# Nanobody mutants against a YbgC/FadM thioesterase

Our target is a YbgC/FadM family acyl-CoA thioesterase from Campylobacterales.

Target sequence: MQIRVYYEDTDTGGIVYHSNYLNFCERARSQAFFDKGLMPYLEDGHFVARKIIADYFKSAKLGDVLEVKTELTQMKAASFTLKQTVYKEDEKLFELEILLAHISFEGAPKKIDKETKELILSLF

Starting nanobody, numbered sequentially along the chain: QLQLVESGGGLVQAGGSLRLSCTASGSIGSAGWFRQGPGKEREFVAVIDLINGRLYYVDSVKGRFTISRDNAKNTLYLQMNSLKSEDTAVYYCAAAAPSRRRYMYWGKGTRVTVSS

Predicted complex (target, then binder):
Amino acid sequence: MQIRVYYEDTDTGGIVYHSNYLNFCERARSQAFFDKGLMPYLEDGHFVARKIIADYFKSAKLGDVLEVKTELTQMKAASFTLKQTVYKEDEKLFELEILLAHISFEGAPKKIDKETKELILSLF
Amino acid sequence: QLQLVESGGGLVQAGGSLRLSCTASGSIGSAGWFRQGPGKEREFVAVIDLINGRLYYVDSVKGRFTISRDNAKNTLYLQMNSLKSEDTAVYYCAAAAPSRRRYMYWGKGTRVTVSS
């Protein structure tokens, strides 16, 4: 997934503000569902970030075109883990490890059924 | 069974504008616009996600297209400005029902042709 860095993504120095890498990664995850004609939800709940590990290697700046790559690294009964990496050309700028937990709309943890696990495996 | 009817497509010159409308037969939840160009697969254009309160745009239309909705009329809109020849496609409305949050119902599409 390609992203162009706009002024709104940067601080006053024209450098991508560190929290916006998380937003770039969220857009990439959501677009994987949209490309299949789906919303990134289940009928009985949604996915919530439970744990995030972010590594910042180099900065992106205004006008850069970035590539976000997403890989499934672990599937569990009620959660899954993604590795998302942001590149400028061949240079790695940012890496995210994110644990997404299935939570009901009422706030309770829920298992991910077999059909949904298969969908997640097909998306990432 | 939610039914969706698109309108507002047509022929327009490059640099021009069009506004697409999609009227639903009942209440809609999260909704979006998708398009299929000649010889291409259907692609996401814009989505309103009512659960997280966010708008999403494919990068190629960001800053040119605006998705909006009118809940009282069960209507979804796509304002398309600064149209380019690569925007030529059949545009589809899709919407989730309030009771079916993940899967979308689909309209039959409206054709947009952008001439150079």

Every structure and outcome here is a computational prediction, and none has been tested by experiment.

## 1. D49N and R102G

We begin with the starting nanobody as the parent. Its Asp49 hydrogen-bonds to target Tyr41 and touches Met39. Its Arg102 pairs backbones with Met39, rests against target Tyr41 and Leu42, and hydrogen-bonds to Thr116.

The mutant scores far below the parent and has no reliable placement on the target. Both changes remove a charge, and glycine may also loosen the backbone, but we cannot separate their effects.

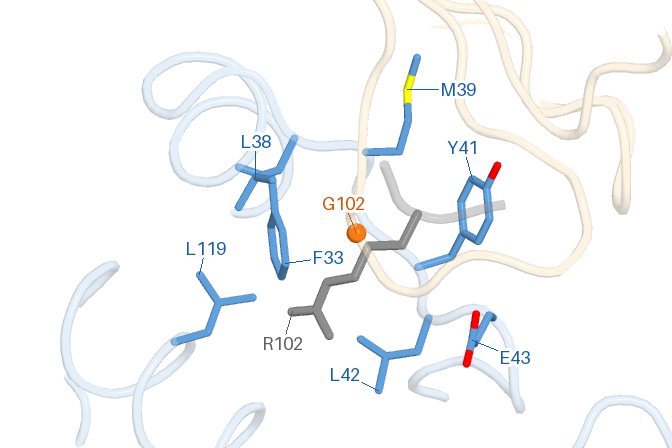
R102G near target Leu38, Met39, Tyr41 and Leu42, with the old side chain gray, the new one orange and the target's residues blue. These views use one predicted model apiece and draw its polar contacts as dashes; the text goes by what most predictions agree on, which may be fewer bonds.

## 2. V47L, R101I and M104I

Binder Val47 sits against target Phe34 and Met39, and binder Met104 also meets Met39. The binder's Arg101 hydrogen-bonds with target Glu43 and leans on Phe105.

These changes are predicted to weaken binding greatly. No dependable complex emerges, so contacts cannot tell us which is responsible.

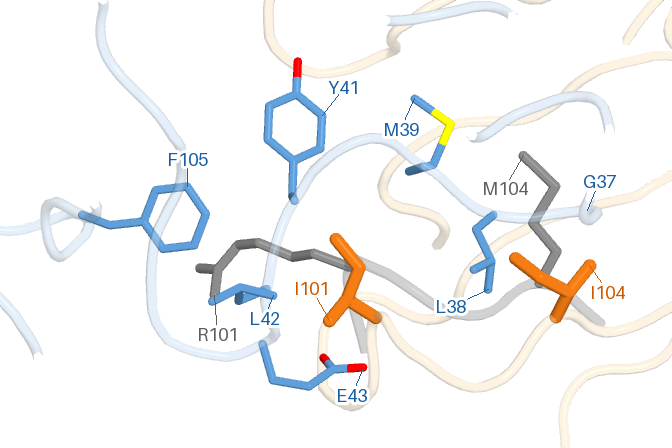
R101I and M104I, laid onto the parent's pose, near target Met39, Glu43 and Phe105.

## 3. R101V

Now only binder Arg101 changes, the neighbor of target Glu43 and Phe105.

With valine there, we expect a much weaker binder. Its position on the target becomes uncertain. A short, branched side chain probably cannot follow the target's loop as arginine does.

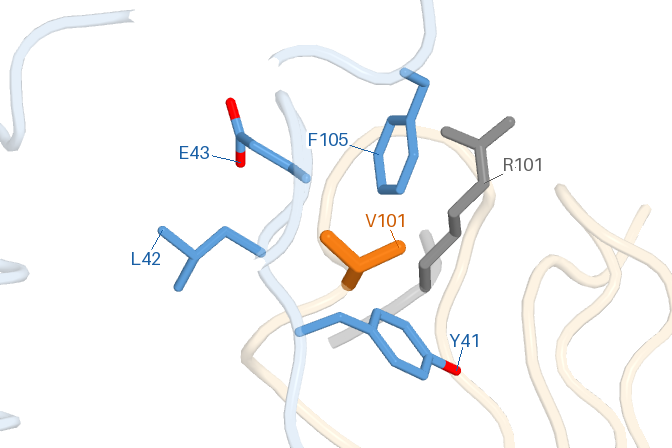
R101V beside target Tyr41, Leu42, Glu43 and Phe105.

## 4. G29V

Gly29, in the nanobody's first binding loop, has no lasting contact with the target.

Valine is expected to enhance affinity, and this mutant becomes the parent. Val29 makes no steady contact either. Elsewhere, binder Arg102 reaches target Leu119 and binder Tyr103 hydrogen-bonds to target Glu115, while some packing on target Met39, Tyr41 and Phe105 goes. The benefit may be indirect, perhaps through a less flexible loop.

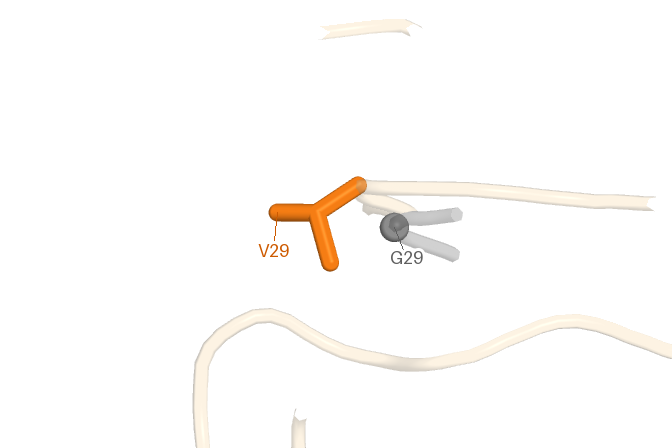
G29V, with no target residue close enough to be drawn.

## 5. A31S and R100Y

Both binder positions lie at the margin: Ala31 grazes target Met39, and Arg100 grazes target Glu43.

Together the changes score far below the parent. Tyr100 settles against Glu43, but Ser31 has no steady partner, and hydrogen bonds disappear between binder Arg101 and target Glu43 and between binder Arg102 and target Tyr41. One reading is that the nanobody's third binding loop shifts.

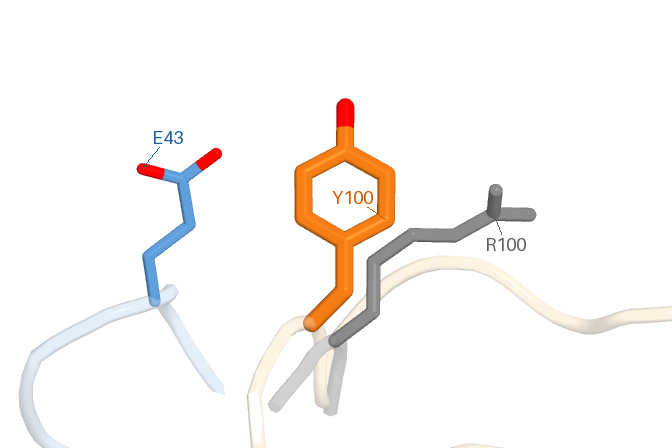
R100Y next to target Glu43.

## 6. M104T

In the parent, Met104 lies over target Gly37 and Met39.

Threonine is expected to reduce affinity sharply. We get no trustworthy complex, plausibly because a short, polar side chain cannot cover the surface that the long, nonpolar methionine does.

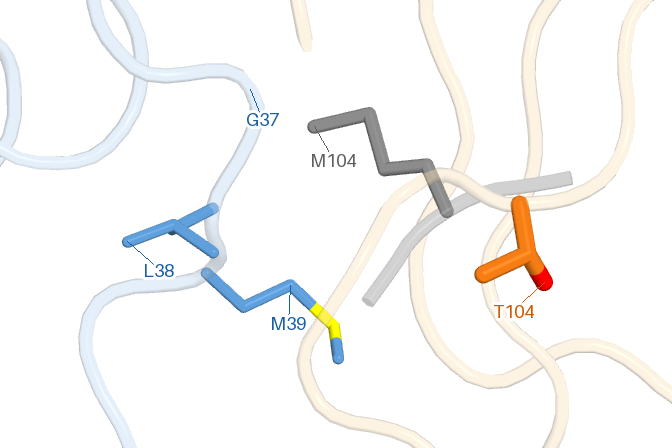
M104T near target Gly37, Leu38 and Met39.

## 7. S30G and R102L

Binder Ser30 touches target Met39. Binder Arg102 lies against target Leu38, Thr116 and Leu119, with hydrogen bonds to Met39, Tyr41, Glu43 and Thr116.

This pair is predicted to strengthen binding, so we carry both forward. Leu102 keeps the backbone bonds to Met39 and Glu43 and nestles among target Phe33, Leu38 and Leu119, a hydrophobic setting that suits it. Gly30 hardly meets the target, and binder Asp59 lets go of target Ile3 and Arg4. But binder Val29 now contacts target Tyr41 and bonds to it through its own backbone. Glycine may permit that approach, although neither change is tested alone.

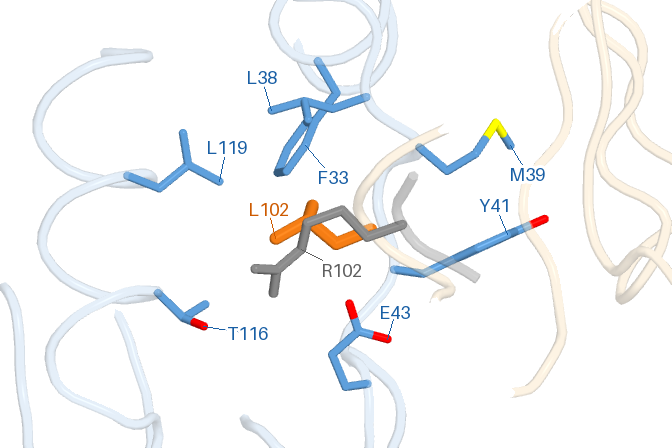
R102L among target Phe33, Leu38, Met39, Thr116 and Leu119.

## 8. A96S

Binder Ala96 only brushes target Met39, and serine adds a hydroxyl.

The mutant scores about level with the parent, which we keep. Ser96 lightly touches target Met39 and Tyr41, apparently too lightly to matter.

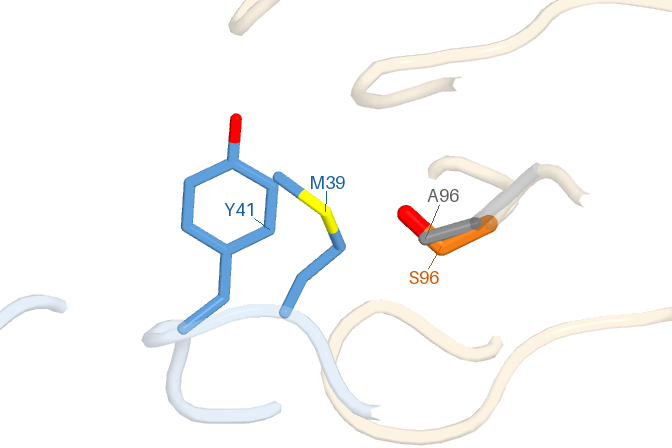
A96S near target Met39 and Tyr41.

## 9. S99N

Ser99, in the nanobody's third loop, makes glancing contact with target Glu43.

Predicted binding is essentially unchanged, and the parent stays. Asn99 is just as peripheral. Binder Asp59 regains its hydrogen bond to the backbone of target Arg4, with no evident benefit.

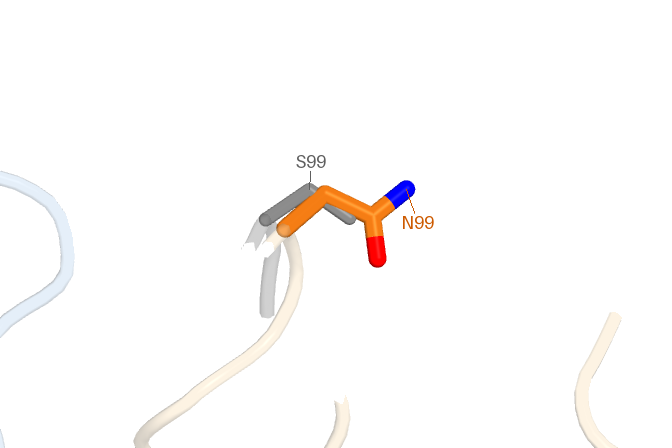
S99N, with no target residue near enough to show.

## 10. D49S and I51L

Binder Asp49 and Ile51 both press against target Tyr41, and the aspartate also hydrogen-bonds to it.

Here we expect a far weaker binder. There is no convincing pose to inspect. Serine may be too short for the hydrogen bond, or leucine's different branching may fit the ring poorly.

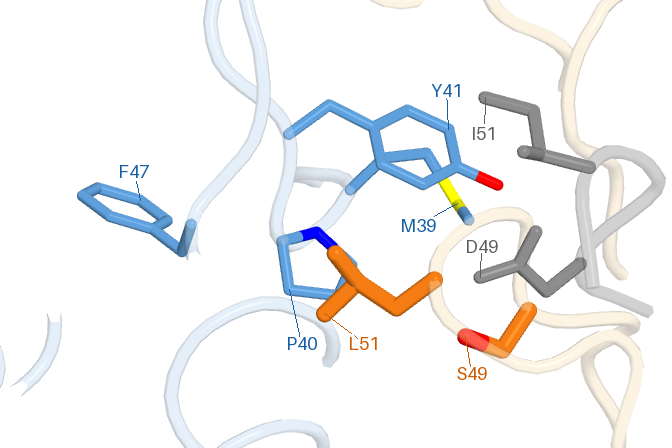
I51L and D49S, laid onto the parent's pose, near target Met39, Pro40, Tyr41 and Phe47.

## 11. V29I, A96S and L102R

Binder Val29 holds target Tyr41, and binder Ala96 skims target Met39. The binder's Leu102 sits among target Phe33, Leu38 and Leu119.

The combination scores above the parent and replaces it. Ile29 keeps valine's contacts, and Ser96 remains marginal. Arg102 gives up Phe33 but restores hydrogen bonds to target Thr116 and the Tyr41 backbone. Arginine offers both a greasy stem and a polar tip, which may help, but we cannot assign the credit to one change.

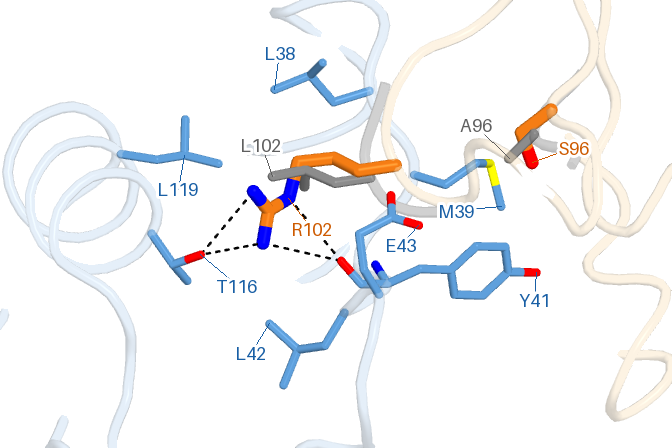
L102R and A96S near target Leu38, Met39, Tyr41, Thr116 and Leu119.

## 12. R101N

Binder Arg101 now stretches along target Tyr41, Glu43 and Phe105. It hydrogen-bonds to the backbone of target Leu42, and its own backbone bonds to Glu43.

Asparagine is predicted to weaken binding. It keeps the Leu42 bond but loses Phe105 and the Glu43 bond, while neighboring binder Arg102 loses its own Glu43 bond and its packing on target Thr116. Polarity seems to do part of arginine's job, with length needed for the rest.

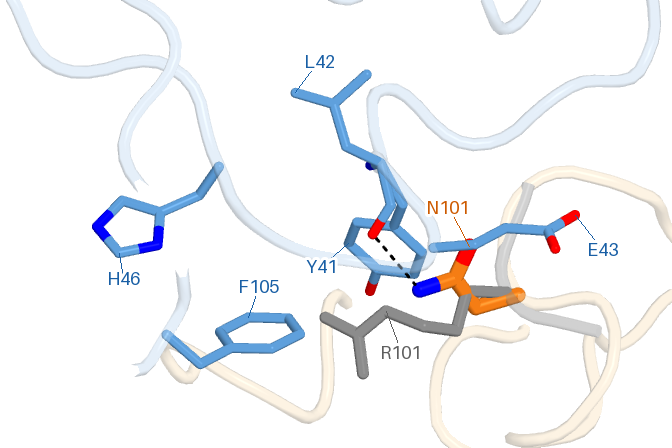
R101N beside target Tyr41, Leu42, Glu43 and Phe105.

## 13. R54Y, Y56K and Y103M

Binder Arg54 forms a salt bridge with Glu26 on a target helix. Binder Tyr56 hydrogen-bonds to that glutamate and lies along target Arg27, Ser30 and Phe34. Binder Tyr103 touches target Leu38 and bonds to Glu115.

A large reduction in affinity is expected, and the mutant cannot be placed with confidence. Losing the salt bridge or either original tyrosine could contribute.

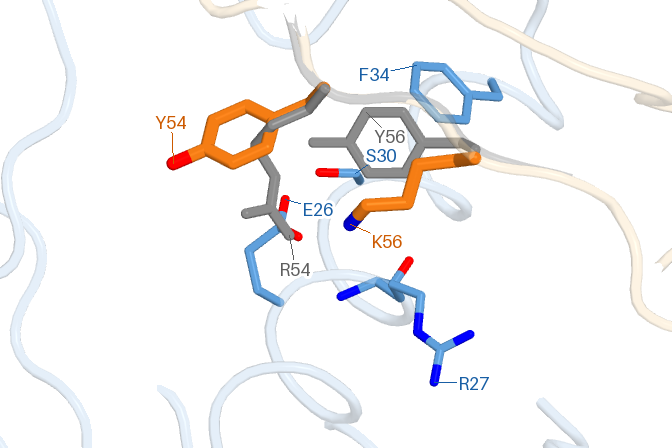
Y56K and R54Y, laid onto the parent's pose, near target Glu26, Arg27, Ser30 and Phe34.

## 14. V47F

This change puts an aromatic ring where binder Val47 meets target Phe34 and Met39.

It scores far below the parent. Phe47 keeps those partners and adds target Tyr41, and binder Ser96 gains packing too. However, binder Arg101 loses its Tyr41 contact and its bond to target Leu42, and the binder's own Phe34 leaves target Gly37. The ring probably disturbs the fit around it, so added contact need not mean a better interface.

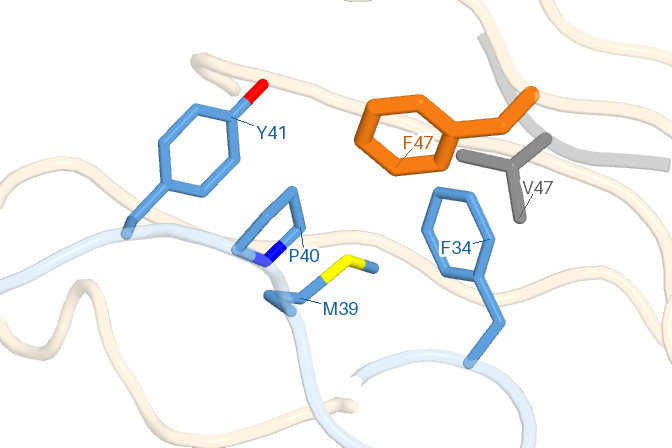
V47F against target Phe34, Met39, Pro40 and Tyr41.

## 15. V47A, D49S and R100N

All three binder side chains shrink: Val47 against target Phe34 and Met39, Asp49 bonded to target Tyr41, and Arg100 at the edge of target Glu43.

The mutant is expected to be a much weaker binder. Ala47 retains its partners and Asn100 stays peripheral, but Ser49 scarcely reaches Tyr41, and binder Ile29 loses its bond to that tyrosine. A looser hold on Tyr41 is a plausible cause, which a new salt bridge from binder Arg102 to target Asp113 does not offset.

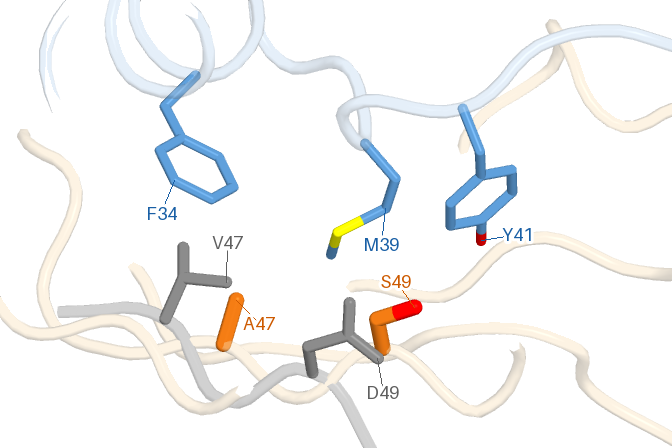
V47A and D49S near target Phe34, Met39 and Tyr41.

## 16. V47E, I51P and Y56A

In the parent, Val47 covers target Phe34 and Met39, Ile51 flanks target Tyr41, and Tyr56 spans the target helix from Glu26 to Phe34.

Binding is predicted to weaken severely, with no credible complex. Each change is suspect: glutamate brings charge to a hydrophobic patch, proline constrains the backbone, and alanine removes a broad contact.

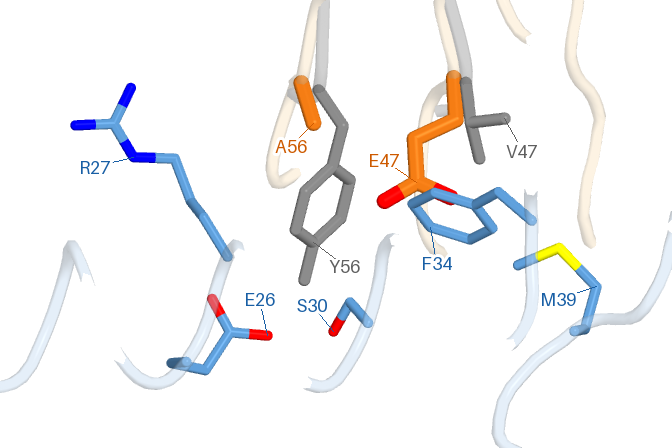
Y56A and V47E, laid onto the parent's pose, near target Glu26, Ser30, Phe34 and Met39.

## 17. D49K and R101E

Next come two charge reversals. Binder Asp49 bonds to target Tyr41, and binder Arg101 runs along target Tyr41, Glu43 and Phe105.

This mutant scores far below the parent and finds no reliable pose. Glu101 may be repelled by target Glu43, and lysine cannot accept a hydrogen bond as aspartate can.

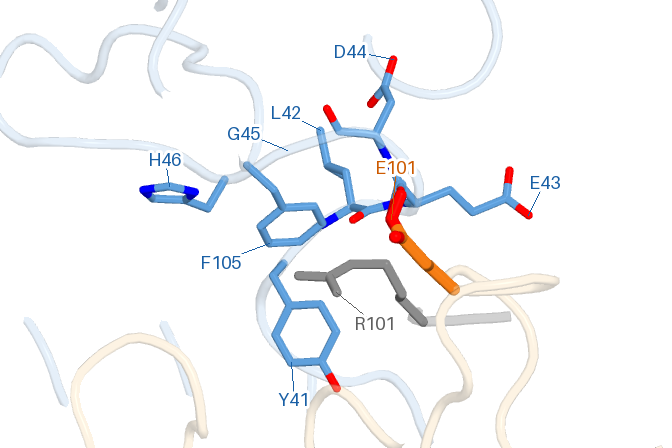
R101E near target Tyr41, Glu43, Asp44 and Phe105.

## 18. I29G, R101L and Y103K

Binder Ile29 engages target Tyr41, binder Arg101 bonds to target Leu42 and Glu43, and binder Tyr103 links target Leu38 and Glu115.

We expect these changes to reduce affinity greatly. The complex is too uncertain to read. Replacing Arg101 is costly even alone, so it is a likely contributor, though the other changes may matter too.

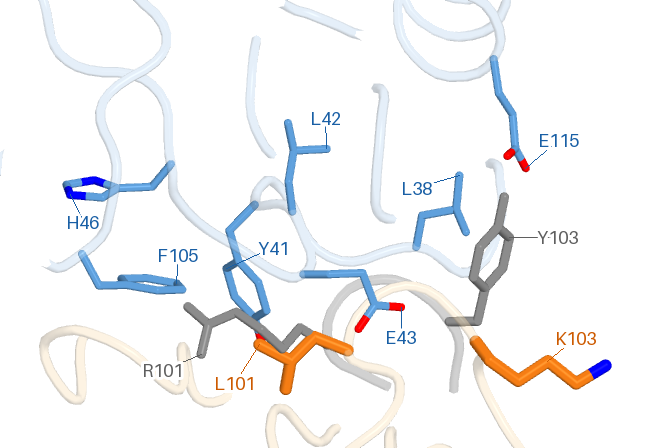
R101L and Y103K near target Leu38, Tyr41, Glu43, Phe105 and Glu115.

## 19. I29V and M104F

Binder Ile29 rests on target Tyr41 and bonds to it through its own backbone, while binder Met104 touches target Met39.

Expected affinity stays about the same, and we keep the parent. Val29 preserves the Tyr41 contacts, and Phe104 spreads over target Gly37, Leu38 and Met39. Both positions appear to tolerate these hydrophobic alternatives, at least together.

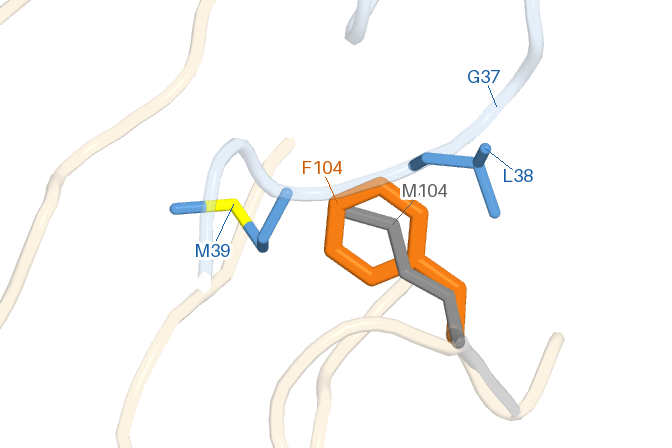
M104F over target Gly37, Leu38 and Met39.

## What this target wants from a binder

The best design is mutant 11, which carries G29I, S30G and A96S relative to the start. It scores far above the starting nanobody, and its interface is predicted with confidence.

Its sequence: QLQLVESGGGLVQAGGSLRLSCTASGSIIGAGWFRQGPGKEREFVAVIDLINGRLYYVDSVKGRFTISRDNAKNTLYLQMNSLKSEDTAVYYCAASAPSRRRYMYWGKGTRVTVSS

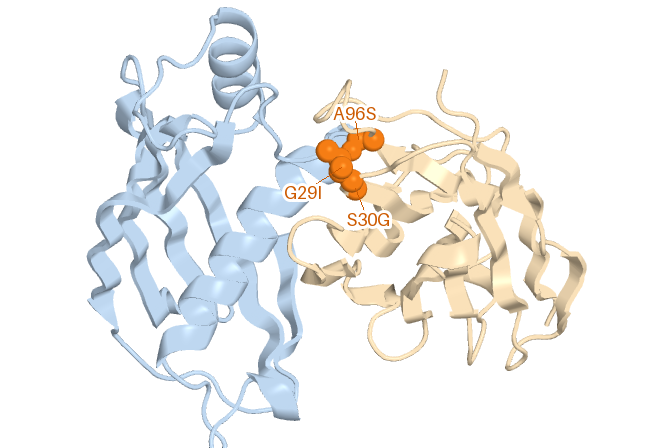
The whole final complex, with the target pale blue, the binder pale orange and the side chains that differ from the start as orange spheres.

The predictions favor a binder that wraps the target loop from Gly37 to Glu43. Around target Tyr41, they favor binder Asp49 and Ile51, with valine or isoleucine at 29 followed by glycine. Against target Met39, they favor a compact valine at binder position 47 and a large nonpolar side chain, methionine or phenylalanine, at 104.

In the binder's third loop, the long, positive Arg101 is preferred over every replacement tried. Position 102 pairs backbones with target Met39 and accepts leucine or arginine. The best design also keeps Arg54 and Tyr56 on target Glu26, and Tyr103 on target Glu115, although these binder residues, like Asp49 and Ile51, are only ever changed in combinations.

Binder positions 96 and 99 tolerate the small polar changes tried. The predictions argue most directly against shortening Arg101, or placing an aromatic ring at 47 or threonine at 104. With less certainty, they also discourage charge at 47 and changes that loosen the hold on target Tyr41.